A glutamine flanked by leucine, methionine and alanine gave this site a polar landmark on an otherwise oily stretch of helix. It belonged to the target, a STAS domain-containing protein from Methylophilus, and the binder was a helical minibinder of 91 residues.

Target sequence: MINTNEARCALTFSGELNIYNVAETLAQIKAEMSKTLPIYVDLSEVDEADAAGLQILMAIRLHTLSHGLAFQLENPSEAVMALIELSDMAGFFGVTQVLTDIAA

Starting binder: MSKFLLILFKLLAKLVKKKAKRNPEKRKLAKEFLEEAKRQYEELAKKTGDKEYAEIAKEAKKAIKEIDDDDDDDEEPPTAEAIDAFDDFFD

Here is the predicted structure of the unmutated complex.
Amino acid sequence: MINTNEARCALTFSGELNIYNVAETLAQIKAEMSKTLPIYVDLSEVDEADAAGLQILMAIRLHTLSHGLAFQLENPSEAVMALIELSDMAGFFGVTQVLTDIAA
Amino acid sequence: MSKFLLILFKLLAKLVKKKAKRNPEKRKLAKEFLEEAKRQYEELAKKTGDKEYAEIAKEAKKAIKEIDDDDDDDEEPPTAEAIDAFDDFFD
């Protein structure tokens, strides 16, 4: 599900970000993602992710880099953060997960 | 679409492999992640007939073998290729 509000583009995902919905999710992102507003990815309802899910997040981040947009992952689960750490992409996603992991 | 996913997966797999080679305690988890990705993309390739998903599974298999069998620590991620594929996908 993708929601754009006045000051930002909020991408909200429910259930699993996985291989079984990756093509549909990318097509939806391509059709709906803002080229001018900051992009916030709300992962609060995503409790499992796989390689395809991580590829979706990479696609969003590349979009924001290409358009000079601010990017933020919100509420990533422990499973999602583990995948980000496994791939050493904390810097790529601009997350402060090291501080979050320490503080949490 | 699947070509873009292939390029992203190549980057992801290289990053996971690099992390696992530098951090032995992460190798089991890295292999499990890549094995599951391989299985999933093989299934998707069969269901869709799209050979690019089979190529993704092949990249996963390659990365799994390289964690243990190859002393290749200096590979750079294909970031420029990912940017080019991004333009194709988001145009």

All structures and binding effects here were computed estimates, which only experiments could confirm.

That glutamine was target Q55. The binder's first helix lay across it and nearby L54, M58 and A59. The second helix reached from target L86 to a loop bearing I19 and Y20, and the fourth rested near target K30 and H63. Each round edited the best design so far, called the reference, and was judged against it.

Round 1 combined L to T at position 8, F to V at position 9 and A to Y at position 30. Binder L8 had rested on target Q55, M58 and A59, F9 had touched Q55, and A30 had grazed target L86. In the modelling, these edits appeared to compromise binding severely, and they were dropped. T8 hydrogen-bonded to Q55 but lost M58 and A59, V9 hardly reached Q55, and Y30 lay against L86. Shrinking the first helix's hydrophobic face was a plausible cause, though no edit was tested alone.

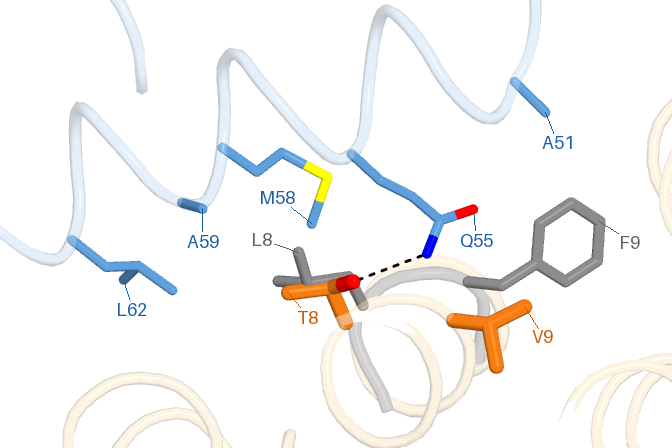
L to T at position 8 and F to V at position 9 near target Q55, M58 and A59, with old side chains gray, new ones orange and target residues blue. In every panel, a dashed line is a polar contact in that particular model; the description keeps to bonds found in a majority of the models.

Round 2 changed Y to Q at position 53, where the third helix's tyrosine had just brushed target A23. Predicted affinity turned out essentially unchanged, and the reference stood. Q53 made no lasting contact, suggesting that the ring had contributed little.

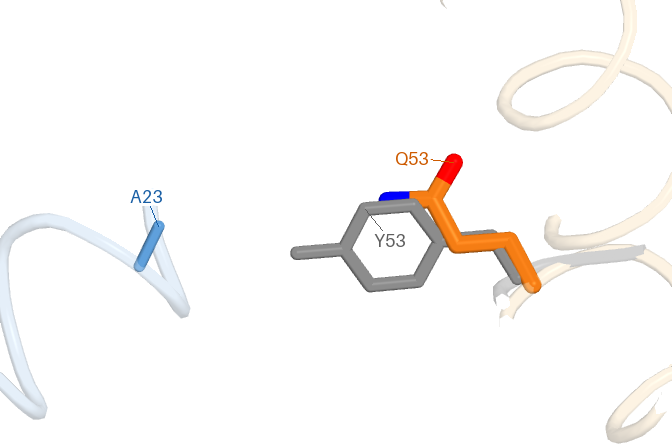
Y to Q at position 53, with target A23.

Round 3 changed Q to R at position 40, in the second helix. The glutamine had touched target I19 and hydrogen-bonded to target D50. With this edit, predicted binding was better, and the design became the reference. R40 lay against target I19 and Y20 and formed salt bridges with target E48 and D50. Arginine probably suited the spot because its long stem could cover nonpolar surface while its positive tip reached the acids.

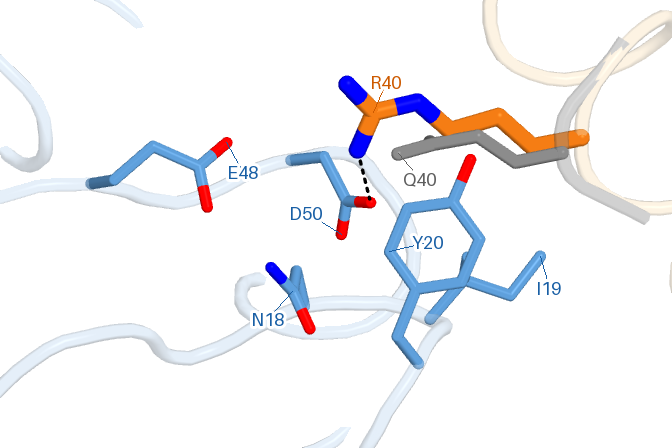
Q to R at position 40, with target I19, Y20, E48 and D50.

Round 4 changed L to F at position 15, where the first helix met target S87 and M89. The edited binder was expected to bind about as avidly as the reference and was not kept. F15 touched only M89, and binder K19 lost its salt bridge to target D88 while binder K26 gained one to target E85. These shifts may have cancelled out.

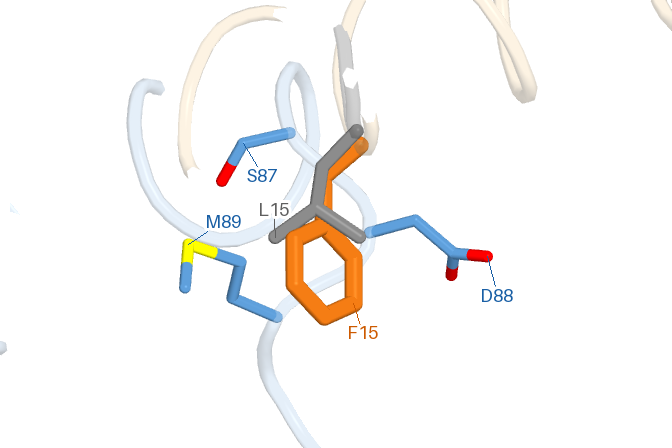
L to F at position 15, with target S87, D88 and M89.

Round 5 changed K to N at position 19. This lysine on the first helix had a salt bridge to target D88 and a hydrogen bond to the backbone of target E85. The edit appeared neutral in the calculations and was set aside. N19 gave up the salt bridge but still touched D88 and bonded to the backbone of target E85 and L86.

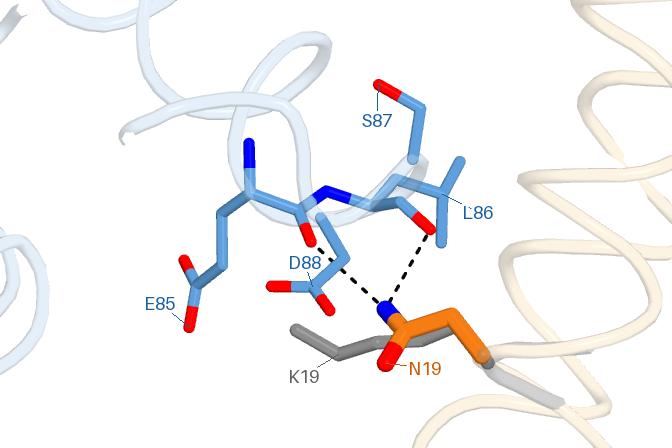
K to N at position 19, with target E85, L86 and D88.

Round 6 tried K to Q at position 19, replacing the same link to target E85 and D88. Computed affinity again came out level, so lysine stayed. Q19 kept the backbone bond and touched target L86 and D88. Both amides suggested that the charge was dispensable, as it often is where water competes for a salt bridge.

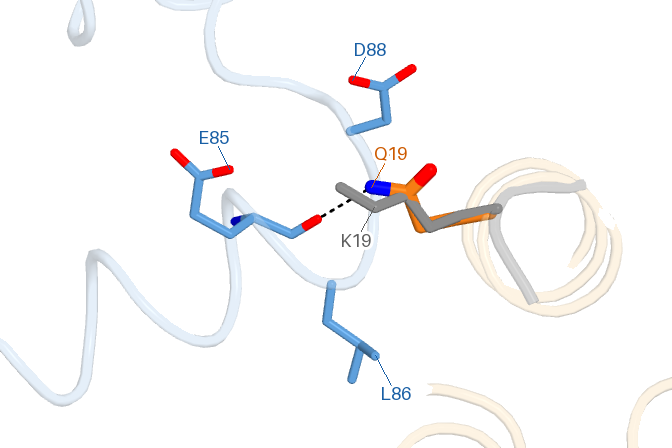
K to Q at position 19, with target E85, L86 and D88.

Round 7 changed D to Y at position 87, a fourth-helix residue that had scarcely reached target S66. Binding was predicted to be comparable, and the edit was not adopted. Y87 leaned on S66 and hydrogen-bonded to it, so an added contact did not guarantee a gain.

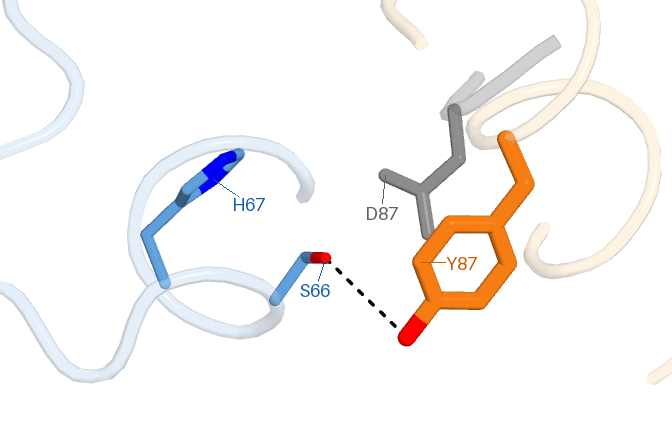
D to Y at position 87, with target S66 and H67.

Round 8 changed F to H at position 4, where the first helix's phenylalanine had rested on target A59. This binder was expected to hold the target as well as the reference, which remained in place. The more polar H4 had no stable contact, but binder A82 and I83 met the target around L62 and S66, perhaps compensating.

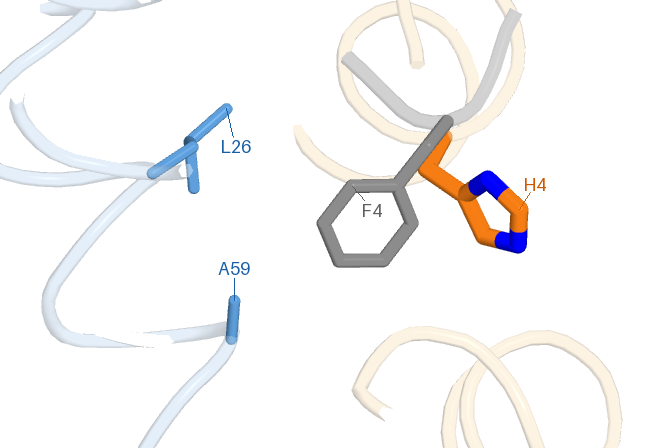
F to H at position 4, with target L26 and A59.

Round 9 changed M to S at position 1, at the binder's tip, where methionine had lain against target A23 and L26. The edit appeared to boost predicted binding and was carried into the reference. S1 only skimmed L26, so the contacts did not explain the gain. Serine often caps the start of a helix, which might have helped.

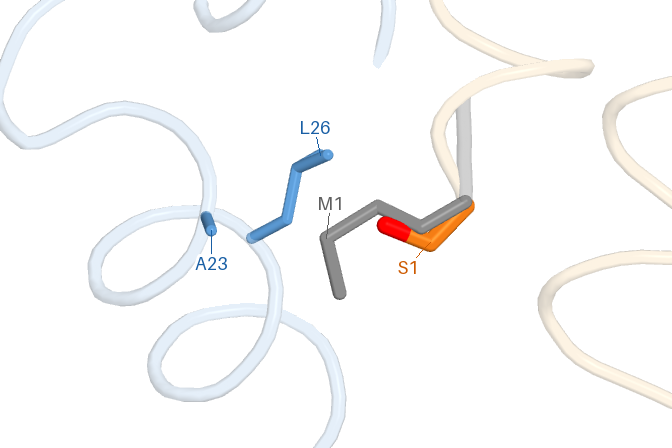
M to S at position 1, with target A23 and L26.

Round 10 changed K to R at position 18, a first-helix site with no persistent target contact. Modelled affinity was unchanged, and lysine was retained. R18 preserved the charge and likewise stayed clear of the target.

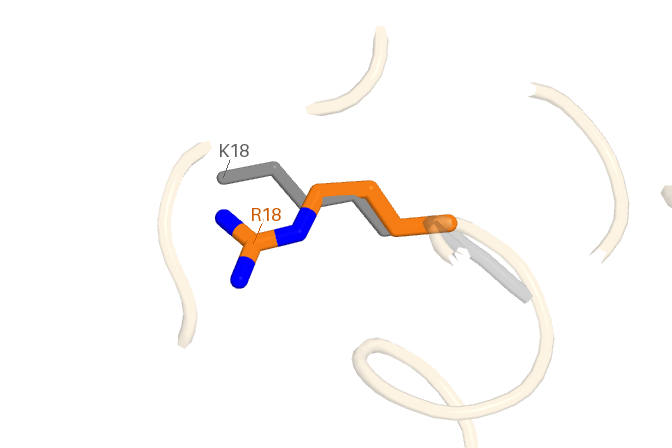
K to R at position 18, with no target residue close enough to draw.

Round 11 changed R to D at position 40, replacing the arginine that spanned target I19, Y20, E48 and D50. Predicted binding was poorer, and the edit was rejected. D40 still touched I19 but lost Y20 and the salt bridges, and it set a negative charge beside D50. That mismatch probably mattered, at least in this version of the binder.

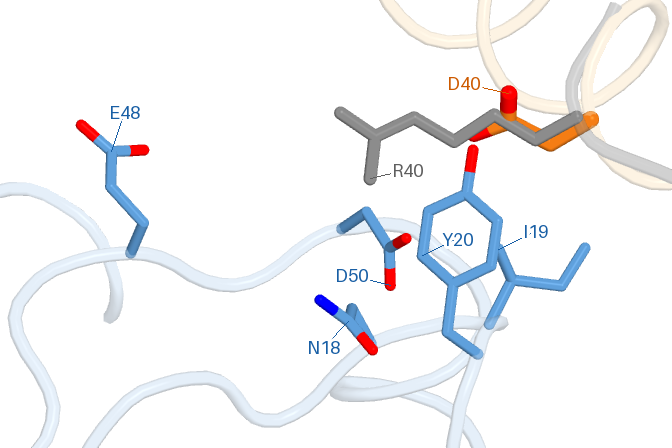
R to D at position 40, with target I19, Y20, E48 and D50.

Round 12 made three second-helix edits: R to L at position 39, R to K at position 40 and L to A at position 44. Binder R39 had no regular partner, R40 had bridged target E48 and D50, and L44 had touched target I19. The variant was expected to bind as avidly as the reference and was not taken forward. L39 stayed off the target, K40 kept I19 and the D50 salt bridge, and A44 still reached I19. The group apparently preserved enough of the original chemistry.

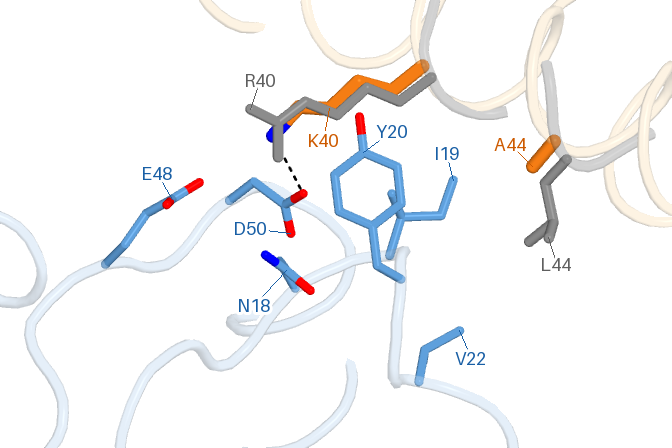
R to K at position 40 and L to A at position 44, with target I19, Y20, E48 and D50.

Round 13 changed E to K at position 36, a second-helix residue that had not engaged the target. The modelled effect appeared neutral, leaving the reference as it was. K36 formed a salt bridge with target E48, perhaps adding little because binder R40 already paired with that acid.

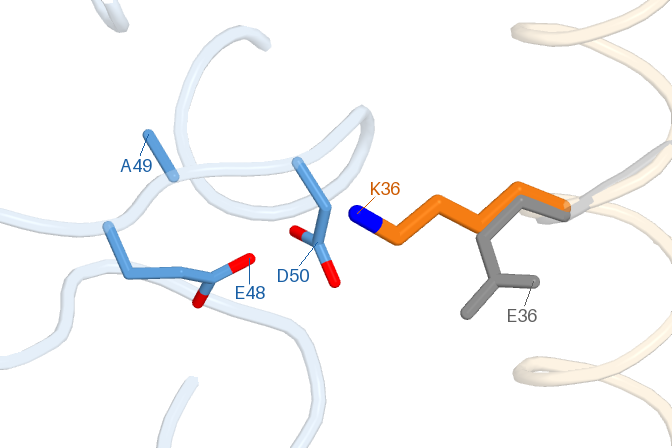
E to K at position 36, with target E48, A49 and D50.

Round 14 combined L to F at position 15, A to L at position 30 and F to E at position 86. Binder L15 had touched target M89, A30 had grazed target L86, and binder F86 had lain on target H63 and S66. Predicted affinity turned out higher, and all three edits entered the reference.

F15 now covered target M89 and F92, and binder L11 also reached F92. L30 settled against target L86, while binder E86 touched target L62 and hydrogen-bonded to H63 and S66. Fuller hydrophobic packing and a polar partner for polar residues could both have helped. No single edit earned the credit, and F15 alone had been neutral.

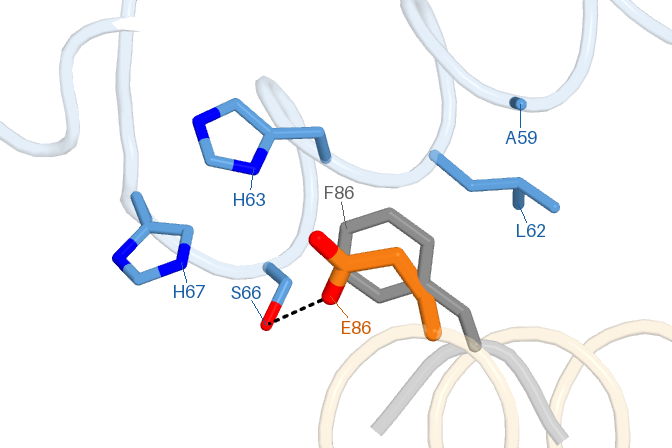
F to E at position 86, with target L62, H63 and S66.

Round 15 retried R to D at position 40 on this new reference, where arginine still met target I19, Y20, E48 and D50. This time predicted binding was comparable, and arginine stayed. D40 again lost the salt bridges and sat near D50, and binder E43 lost its hydrogen bond to Y20. The local contacts did not explain this tolerance, though an improved interface elsewhere may have cushioned the loss.

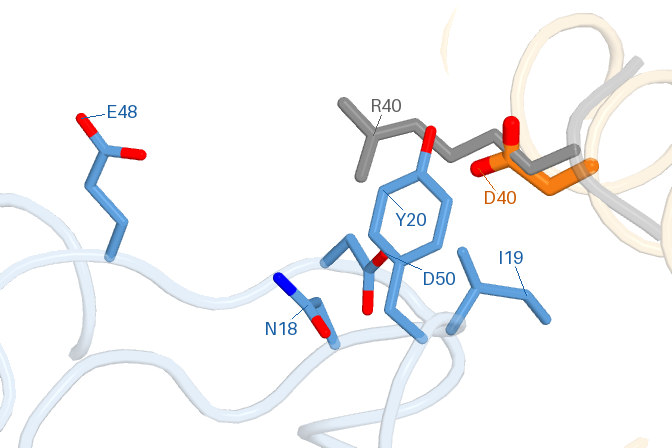
R to D at position 40, with target I19, Y20, E48 and D50.

Round 16 changed F to L at position 4, whose ring by then rested on target L26 and A59. The binder was expected to match the reference in avidity, and the edit was left out. L4 barely reached either residue, while binder F90 gained contact with target A59 and H63. As with histidine, the fourth helix may have taken up the slack.

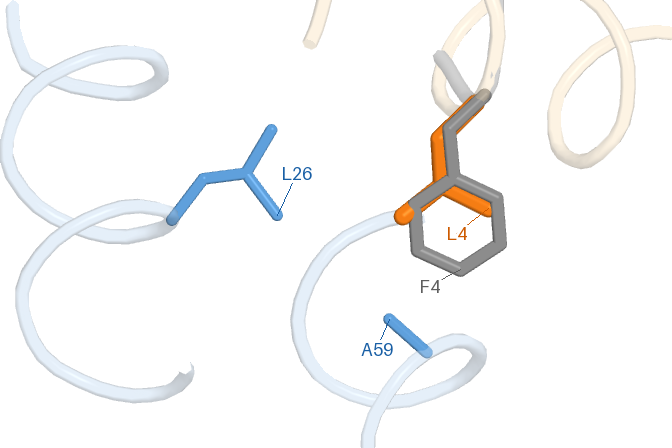
F to L at position 4, with target L26 and A59.

Round 17 changed E to R at position 35, a second-helix site with no settled target contact. The charge reversal appeared neutral in the predictions and was not kept. R35 found no partner either, which probably explained the indifference.

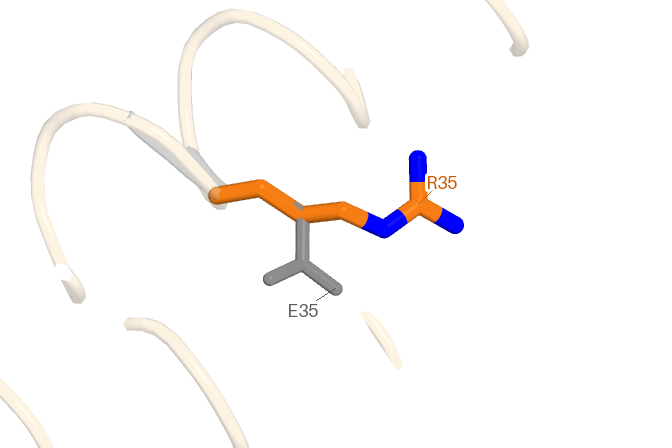
E to R at position 35, with no target residue close enough to draw.

Round 18 combined F to L at position 4, K to R at position 18 and R to D at position 40. Binder F4 had touched target L26 and A59, K18 had no partner, and R40 had bridged target E48 and D50. Computed affinity came out unchanged, and the reference held. L4 made only glancing contact, R18 made none, and D40 sat beside D50 without salt bridges. Edits tolerated separately thus seemed tolerable together.

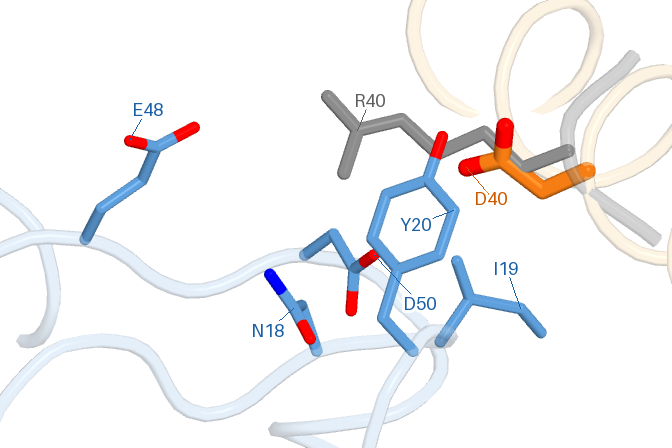
R to D at position 40, with target I19, Y20, E48 and D50.

Round 19 changed E to G at position 43, where the second helix had hydrogen-bonded to target Y20. Binding was predicted to be comparable, so glutamate remained. G43 made no steady contact, implying that this bond was worth little.

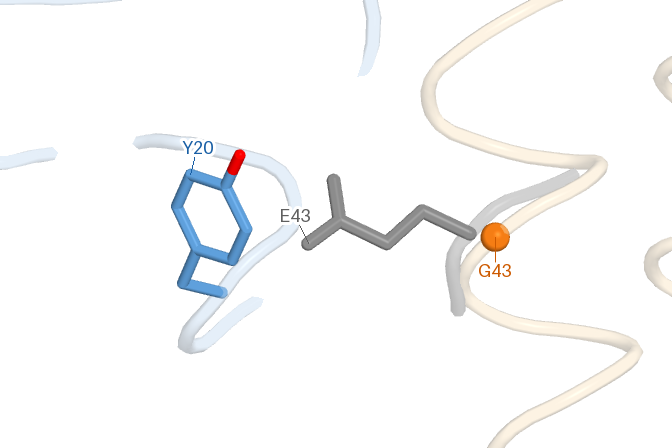
E to G at position 43, with target Y20.

The best design was therefore the one from round 14. It carried M to S at position 1, L to F at position 15, A to L at position 30, Q to R at position 40 and F to E at position 86. It was predicted to bind far better than the start, with a confidently modelled interface.

Final binder: SSKFLLILFKLLAKFVKKKAKRNPEKRKLLKEFLEEAKRRYEELAKKTGDKEYAEIAKEAKKAIKEIDDDDDDDEEPPTAEAIDAEDDFFD

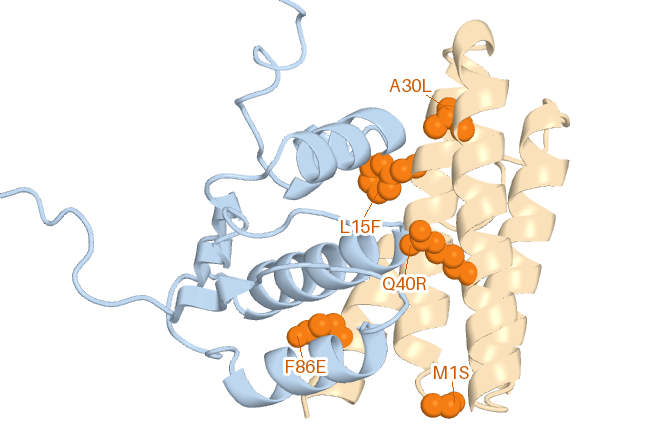
The whole final complex, with the target pale blue, the binder pale orange and side chains that differ from the start as orange spheres.

Overall, the predictions favored a broad hydrophobic face with matched polar edges. Binder L5, L8, F9, L11 and L12 covered the target surface around Q55 and M58, and making positions 8 and 9 smaller was part of the largest predicted loss. Binder F15 met target M89 and F92, while L29, L30 and F33 gathered around target L86. Binder Y41 hydrogen-bonded to Q55, and F89 and F90 lay around target K30, although these and several other contacts were never tested by an edit.

At the edges, the predictions favored a long, positive side chain at binder position 40, facing target E48 and D50, and a small serine at position 1. Glutamate at position 86 suited target H63 and S66, though it was tested only alongside other edits. Positions 4, 18, 19, 35, 36, 43, 53 and 87 tolerated the substitutions tried. The modelling argued against thinning the first helix's central hydrophobic face and, less consistently, against placing an acid beside target D50. It also gave little reason to expect gains from an extra peripheral hydrogen bond or salt bridge alone.